The target is inorganic diphosphatase: MENNTSQIDKYATQFIGKEVEIKIDRPLHSKHPKHGFVYEVNYGFVPDTKAPDGEEIDAYLLGVDMPVDTYKGKCIAVIHRLNDTDDKLIIVPTSSEDINDEEIKKATYFQEQFFISEIIRKTVE

The starting antibody Fv, numbered sequentially along each chain, is: VH: QVQLVQSGAEVKKPGSSVKVSCKASGYNFYSLGFHWVRQAPGQGLEWMGEIELAYGSIDYNQRFKGRVTITADESTSTAYMELSSLRSEDTAVYYCARDPKEDVSLMGIWGQGTLVTVSS VL: DIVMTQTPLSLSVTPGQPASISCRSSQSLVFDYGISLLHWYLQKPGQSPQLLIYEASNRASGVPDRFSGSGSGTDFTLKISRVEAEDVGVYYCMQALESPLTFGQGTKLEIK

Structure prediction before any mutation:
């Protein structure tokens, strides 16, 4: 029996362990235009990718203390949202690959607090 | 791919109500904003309001104050707009539209439109 | 409400020639970090509107590069470098800074 959820989960987790270039469209310290919360990390997307909704795959950039336009880093985890299919990559500098799950949770809480989500560290086989 | 499919055309009398549905196919119904926009014959676009389930928010254009109700049913991936106390000037095509991303009101994906005709 | 004013309201263009549409807002549309919350839509005859340009200057997916947007604050421009037959329709600007979201009156583009 094949699980359609398994195929959906693979579109993001395939990046774990890989170097990924992202474009930032919500820089650190910017405000969410609808809901007013502040982006506590740089937030963006992976150009030329497709999530199941047809949009580019979103990404959080952790471990960078200044707003940036683009960044090339390593994907160390995926935030998997249990109540939709909008998974997010966790991208870090190579010097910050040891960021743990609690640090990821804290850094992304400003947005992830509105969702039920889990952190995935392993590529889905 | 995401599609928005709206309910069919309706003919209504003044003083009645209409409820238009917008069924979303694809993913992320919970997390993205759904808008309603109308267009009277030969006229421009007029934003009516937005619902966004993840944030528990509904935002109405005050021009329609008290007459528009926007709801959504996550279990069927369907958004609804109900306009009450219809008048002849409410004759229009009613569009639903969806944000492609969670961070802006962008209306990147639109339904096919629903013609509502109000005549006595 | 933020008022959006488009000029011209109508444009007739020979194929292959450029076109330019202006949109002016009654107040600045600049949000944090210099982002202008101004979007452009095209409604082709008999069709639903479609997104062309978001945040003043970014082309939406699938939009040809002959379309470009510019401007900041209160004054915005949509340019088509070489008009083609499929560009016929009504162009709308829209502000997303404040509720209610508001559209310009539209600019009808026709082929001469």
């Amino acid at each position: 029996m094949e699980n359609n959820t398994s195929q959906i989960d693979k579109y993001a987790t395939q990046f774990i362990g890989k170097e990924v270039e992202i474009k930032i469209d919500r820089p650190l310290h910017s405000k969410h235009p609808k809901h007013g919360f502040v982006y506590e990390v740089n937030y963006g997307f992976v150009p030329d990718t497709k999530a199941p909704d047809g949009e580019e795959i979103d990404a959080y950039l952790l471990g960078v203390d200044m707003p940036v336009d683009t960044y090339k880093g390593k994907c160390i985890a995926v935030i998997h949202r249990l109540n939709d299919t909008d998974d997010k990559l966790i991208i870090v500098p190579t010097s910050s690959e040891d960021i743990n799950d609690e640090e990821i949770k804290k850094a992304t809480y400003f947005q992830e607090q509105f969702f039920i989500s889990e952190i995935i560290r392993k590529t889905v086989e | 791919q995401v599609q928005l499919v709206q309910s069919g055309a309706e003919v209504k009398k003044p003083g009645s109500s209409v409820k238009v549905s917008c069924k979303a196919s694809g993913y992320n119904f919970y997390s993205l904003g759904f808008h309603w926009v109308r267009q009277a014959p030969g006229q421009g676009l007029e934003w009516m309001g937005e619902i966004e389930l993840a944030y528990g928010s509904i935002d109405y254009n005050q021009r329609f104050k008290g007459r528009v109700t926007i709801t959504a049913d996550e279990s069927t991936s369907t958004a609804y707009m109900e306009l009450s106390s219809l008048r002849s000037e409410d004759t229009a095509v009613y569009y639903c539209a969806r944000d492609p991303k969670e961070d802006v009101s962008l209306m990147g994906i639109w339904g096919q439109g629903t013609l509502v005709t109000v005549s006595s | 409400d933020i008022v959006m004013t488009q000029t011209p309201l109508s444009l007739s263009v020979t194929p292959g020639q450029p076109a330019s549409i202006s949109c002016r807002s009654s107040q600045s549309l600049v949000f944090d970090y210099g982002i202008s919350l101004l979007h452009w839509y095209l409604q082709k005859p008999g069709q639903s509107p479609q997104l062309l340009i978001y945040e003043a200057s970014n082309r939406a997916s699938g939009v040809p590069d002959r379309f470009s947007g510019s401007g900041s604050g209160t004054d915005f421009t949509l340019k088509i470098s070489r008009v083609e037959a499929e560009d016929v329709g009504v162009y709308y600007c829209m502000q997303a800074l404040e509720s209610p979201l508001t559209f310009g009156q539209g600019t009808k583009l026709e082929i001469k």

All structures and mutation effects described here are computational predictions, not measurements.

## Variant 1: light position 33

The sequence containing light Y33->F is predicted to bind about as tightly as the starting design, which remains the baseline. In CDR-L1, the tyrosine lies against target H29 and S30, whereas phenylalanine meets target P27, S30 and P67. Either ring appears to suit this surface, with little need for the hydroxyl.

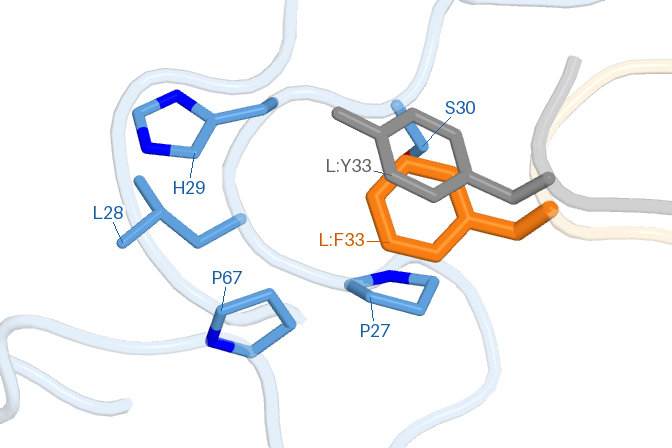
Light Y33->F, with the old side chain in gray, the new in orange, and target P27, H29, S30 and P67 in blue. Here and below, any dashes link polar atoms that lie close in one sampled model; the text counts only contacts that most of the models share.

## Variant 2: heavy positions 100, 103 and 104

The form with heavy P100->L, D103->S and V104->I is predicted to perform better than the baseline. Within CDR-H3, L100 turns a marginal contact with target E55 into packing, and I104 reaches target P33. Heavy S103 trades a salt bridge to target R26 for a hydrogen bond and removes a negative charge near target D25. Fuller packing and reduced repulsion may both contribute, and all three mutations are carried forward.

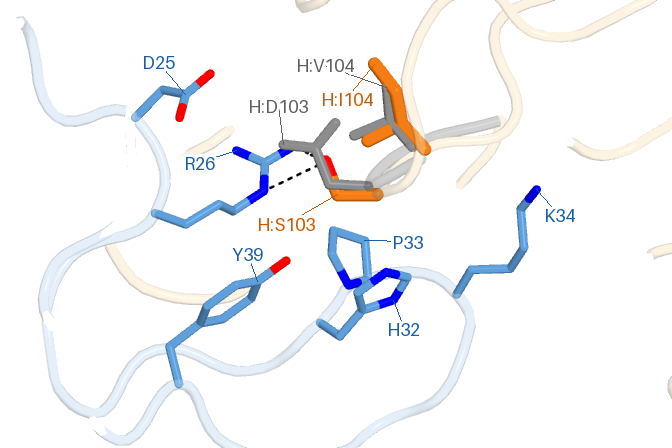
Heavy D103->S and V104->I beside target D25, R26, H32 and P33.

## Variant 3: heavy 32 and 103, light 33 and 35

With heavy L32->K and S103->A plus light Y33->F and I35->L, predicted binding goes up. Heavy K32 gives CDR-H1 a new salt bridge to target D53, while heavy A103 gives up the hydrogen bond to target R26 and rests against H32 and P33. Light F33 exchanges a hydrogen bond to the target L28 backbone for broader packing, and light position 35 stays peripheral. The gain cannot be assigned to one mutation, and all four enter the baseline.

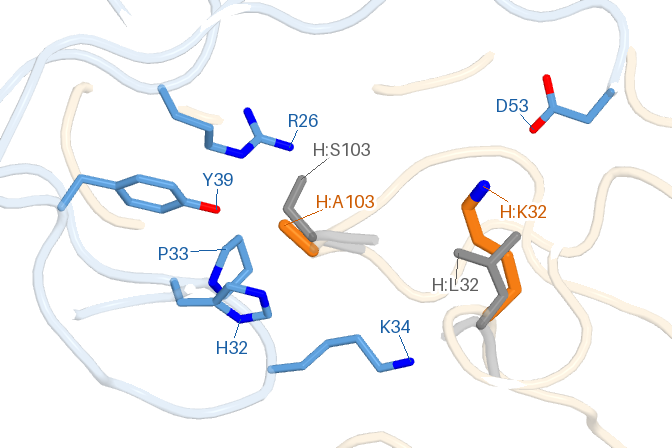
Heavy S103->A and L32->K with target R26, H32, P33 and D53.

## Variant 4: light position 32

The expectation is that light D32->S weakens binding, so the baseline stands. The CDR-L1 aspartate lies against target K31 and hydrogen-bonds to its backbone, whereas serine contacts target S30 instead. The shorter, neutral side chain is probably less able to hold that backbone.

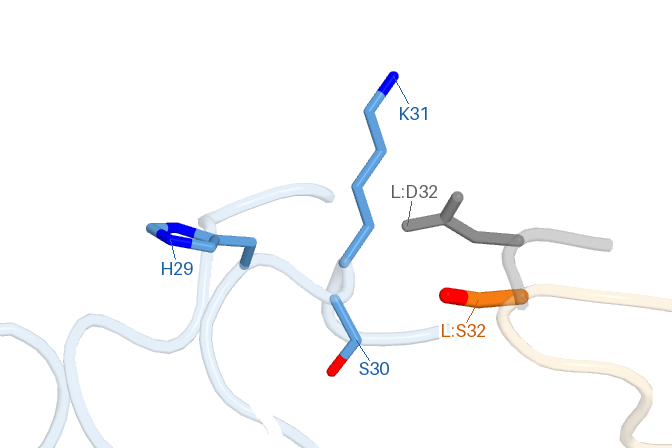
Light D32->S near target H29, S30 and K31.

## Variant 5: heavy positions 27, 30 and 55

Modelled engagement by the heavy Y27->S, Y30->F and Y55->L variant wanes, and it is set aside. In CDR-H1, S27 loses the tyrosine's contacts with target I8, P52, D53 and T85. Heavy F30 keeps its packing but lacks the hydroxyl to bond with the target F114 backbone. In CDR-H2, L55 still meets target H35 and F114 but no longer F37. Any of these losses could contribute.

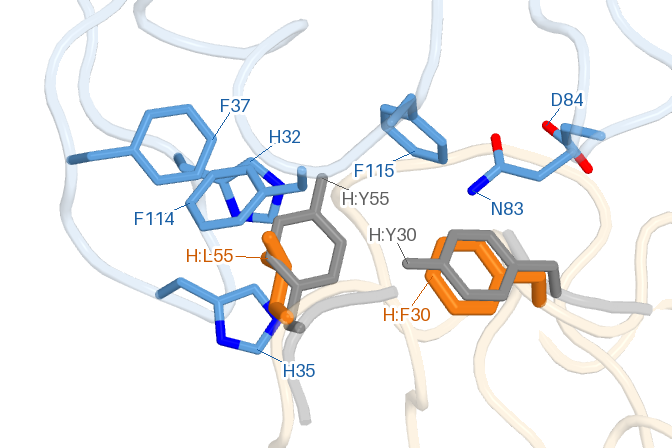
Heavy Y55->L and Y30->F among target H35, F37, N83, F114 and F115.

## Variant 6: heavy 32 and 100, light 31

The sequence containing heavy K32->L and L100->K with light F31->G is predicted to bind far more loosely and is not retained. Heavy K100 forms a salt bridge to target E55, but heavy K101 loses its own, and the heavy K32 bridge to target D53 disappears. In CDR-L1, glycine removes the ring that covers target K31, H32 and P33. That is a plausible major cost, although this variant does not isolate it.

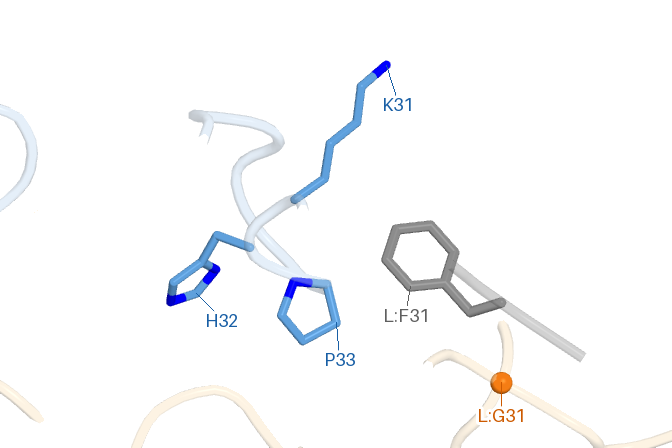
Light F31->G opposite target K31, H32 and P33.

## Variant 7: heavy position 32

The heavy K32->L form is computed to perform on a par with the baseline, which keeps lysine. Leucine makes no stable target contact, so the salt bridge to target D53 seems dispensable. This reversion alone is therefore unlikely to explain the large loss in variant 6.

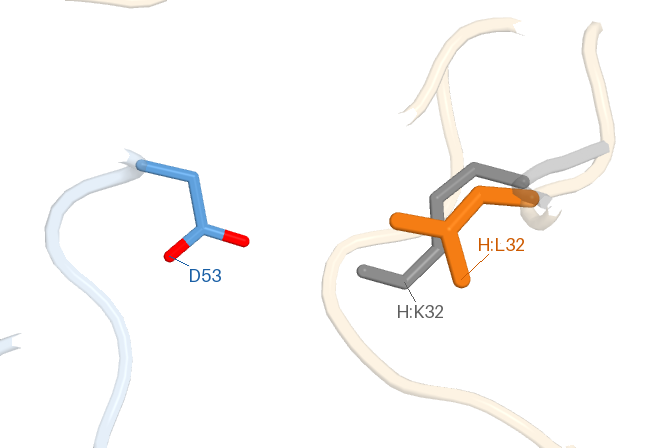
Heavy K32->L beside target D53.

## Variant 8: heavy position 103

With heavy A103->D, predicted binding stays about level, and alanine is retained. Alanine rests on target H32 and P33, while aspartate keeps the H32 contact and adds a salt bridge to target R26 and a backbone hydrogen bond with target K34. The cost of burying a charge, or the lost bridge between heavy K101 and target E55, may offset these gains.

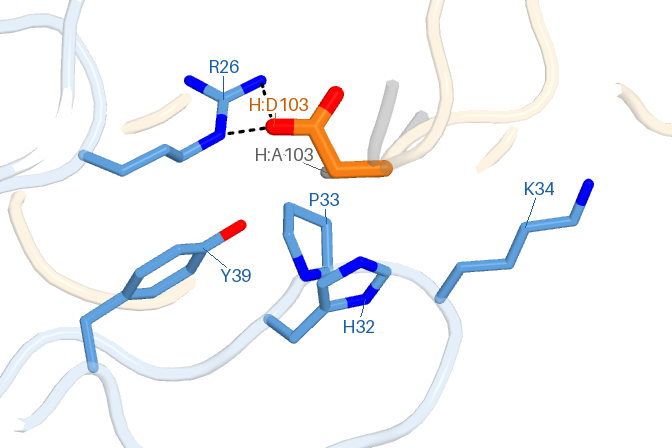
Heavy A103->D with target R26, H32, P33 and K34.

## Variant 9: light position 36

Light S36->I is expected to strengthen binding and joins the baseline. Neither side chain makes a lasting contact with the target. Neighbouring light L35 now settles against target P33, while salt bridges from heavy K101 to target E55 and from light E55 to target R26 are lost. These contacts do not clearly explain the gain, which may reflect an indirect effect on CDR-L1 shape.

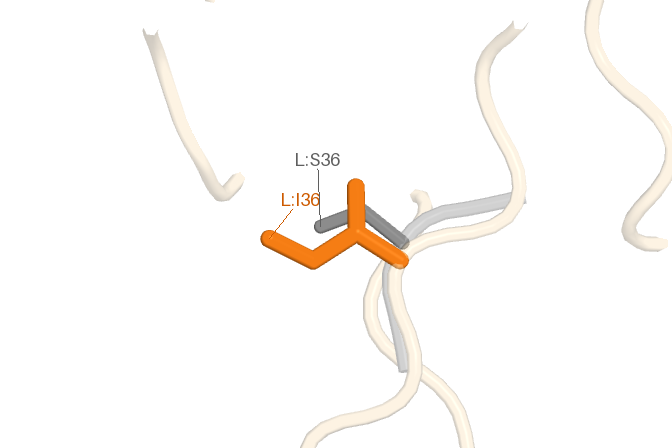
Light S36->I, with no target residue near enough to be drawn.

## Variant 10: heavy position 55

Modelled engagement by the heavy Y55->F variant persists essentially unchanged, and tyrosine stays. Both rings lie against target H35, F37 and F114. This aromatic patch appears to use the ring rather than the hydroxyl.

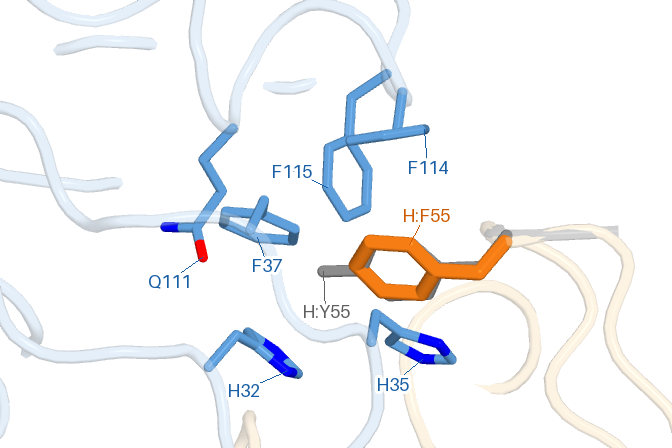
Heavy Y55->F against target H35, F37 and F114.

## Variant 11: heavy positions 30, 55 and 101

The sequence containing heavy Y30->T, Y55->S and K101->D is predicted to bind much more loosely and is discarded. Heavy T30 loses the packing against target N83 and F115 and the hydrogen bond to the F114 backbone, while heavy S55 leaves the aromatic patch altogether. Heavy D101 pairs with target R26 but sits near the like-charged target D25. Removing both rings probably matters, although their effect is not separated from the charge reversal.

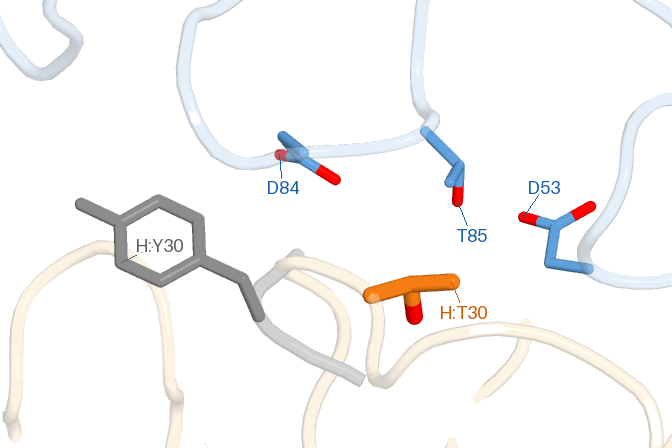
Heavy Y30->T near target D53, D84 and T85, with the old binder superimposed on the new pose.

## Variant 12: light position 31

The light F31->T form is predicted to perform far worse than the baseline, so phenylalanine remains. Threonine does not replace the ring's contacts with target K31, H32 and P33. Light D32 also releases target K31, and light F33 loses target P27. This single mutation suggests that the ring anchors CDR-L1, consistent with the glycine result in variant 6.

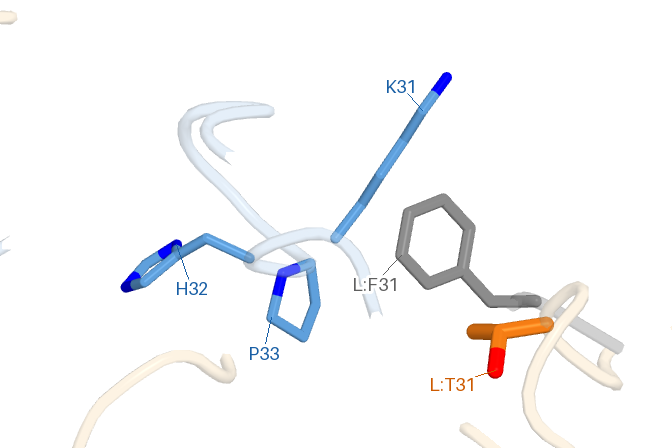
Light F31->T opposite target K31, H32 and P33.

## Variant 13: heavy positions 103 to 105

With heavy A103->D, I104->T and S105->P, predicted binding goes down, and the baseline is kept. Heavy D103 adds a salt bridge to target R26 and a hydrogen bond to target Y39, and heavy P105 meets target K34. Heavy T104, however, only grazes target P33, against which isoleucine packs. Since aspartate alone is neutral on the earlier baseline, the smaller, polar threonine or proline's backbone constraint is the likelier cause.

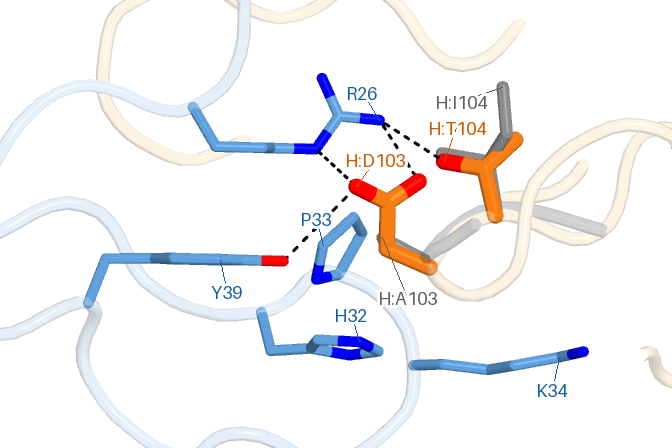
Heavy A103->D and I104->T with target R26, H32, P33 and Y39.

## Variant 14: heavy positions 28, 52, 55 and 57

Together, heavy N28->Y, E52->V, Y55->R and S57->T are expected to weaken binding, and none is adopted. In CDR-H1, bulky Y28 loses the asparagine's hydrogen bonds to target D53 and T85. In CDR-H2, V52 touches target H35 but can neither hydrogen-bond to it nor pair with target K34. Heavy R55 keeps the tyrosine's partners and heavy T57 remains marginal. The lost polar bonds may explain the decline, along with reduced CDR-H3 packing on target H32 and P33.

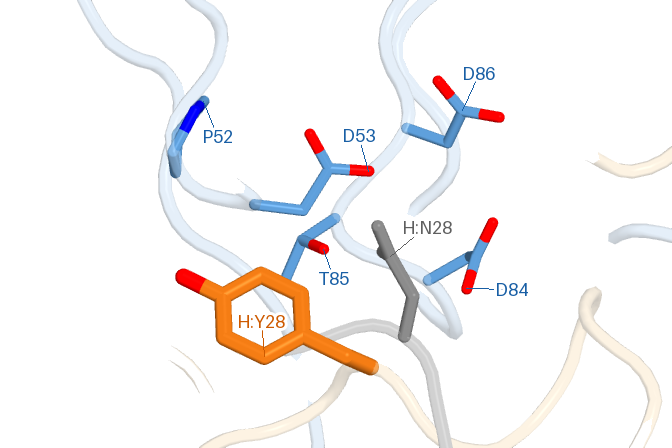
Heavy N28->Y near target D53, D84 and T85.

## Variant 15: heavy 52, 103 and 105, light 32

Modelled engagement by the variant with heavy E52->T, A103->D and S105->P plus light D32->T wanes sharply, leaving the baseline in place. Heavy T52 reduces the salt bridge with target K34 to a hydrogen bond and loses target H35. Light T32 gives up the bond to the target K31 backbone, as serine does in variant 4. Heavy P105 makes little contact, and the bridge from heavy D103 to target R26 apparently cannot compensate.

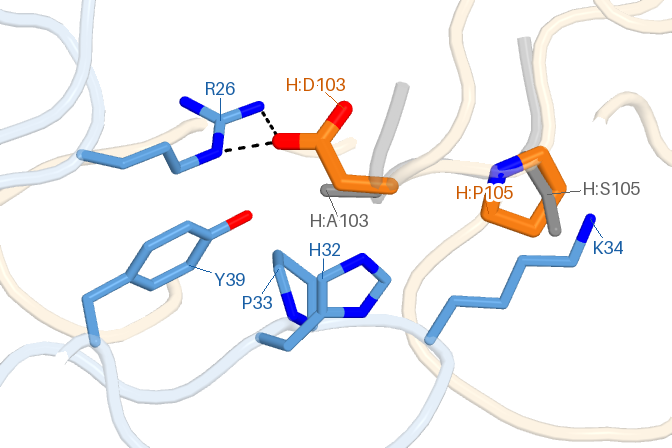
Heavy A103->D and S105->P with target R26, H32, P33 and K34.

## The resulting design

The best design overall is variant 9, which is predicted to bind far better than the start. It carries heavy L32->K, P100->L, D103->A and V104->I, with light Y33->F, I35->L and S36->I.

Its sequence is: VH: QVQLVQSGAEVKKPGSSVKVSCKASGYNFYSKGFHWVRQAPGQGLEWMGEIELAYGSIDYNQRFKGRVTITADESTSTAYMELSSLRSEDTAVYYCARDLKEAISLMGIWGQGTLVTVSS VL: DIVMTQTPLSLSVTPGQPASISCRSSQSLVFDFGLILLHWYLQKPGQSPQLLIYEASNRASGVPDRFSGSGSGTDFTLKISRVEAEDVGVYYCMQALESPLTFGQGTKLEIK

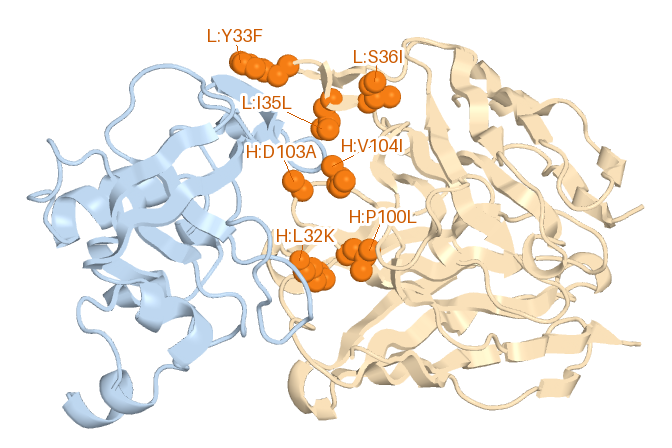
The final complex, with the target in pale blue, the binder in pale orange and side chains that differ from the start as orange spheres.

The predictions favor nonpolar packing around target K31, H32 and P33. The clearest requirement is a large side chain like the phenylalanine at light 31, supported by light D32 bonding to the target backbone. Heavy A103 and I104 and light L35 add to this packing, and heavy L100 rests on target E55, though their benefits appear only in combinations. Isoleucine is favored over serine at light 36 despite making no direct contact.

Elsewhere, the favored design places aromatic rings at heavy 27, against target P52, D53 and T85, and at heavy 30 and 55, around target F114 and F115. Tyrosine and phenylalanine serve about equally at heavy 55 and light 33. Heavy N28 and S31 supply hydrogen bonds to target D53, D84 and T85. Acidic heavy E50, E52 and D99 surround target K34, and heavy E102 pairs with target R81 and K88, although of these polar positions only 28 and 52 are varied.

The predictions disfavor shrinking light F31 or replacing light D32 with a small neutral residue, as well as combinations that strip the heavy-chain rings or the polar bonds of heavy N28 and E52. Extra salt bridges from heavy 32 or 103 bring no evident benefit alone, so preserving packing and established hydrogen bonds is favored over adding charge pairs.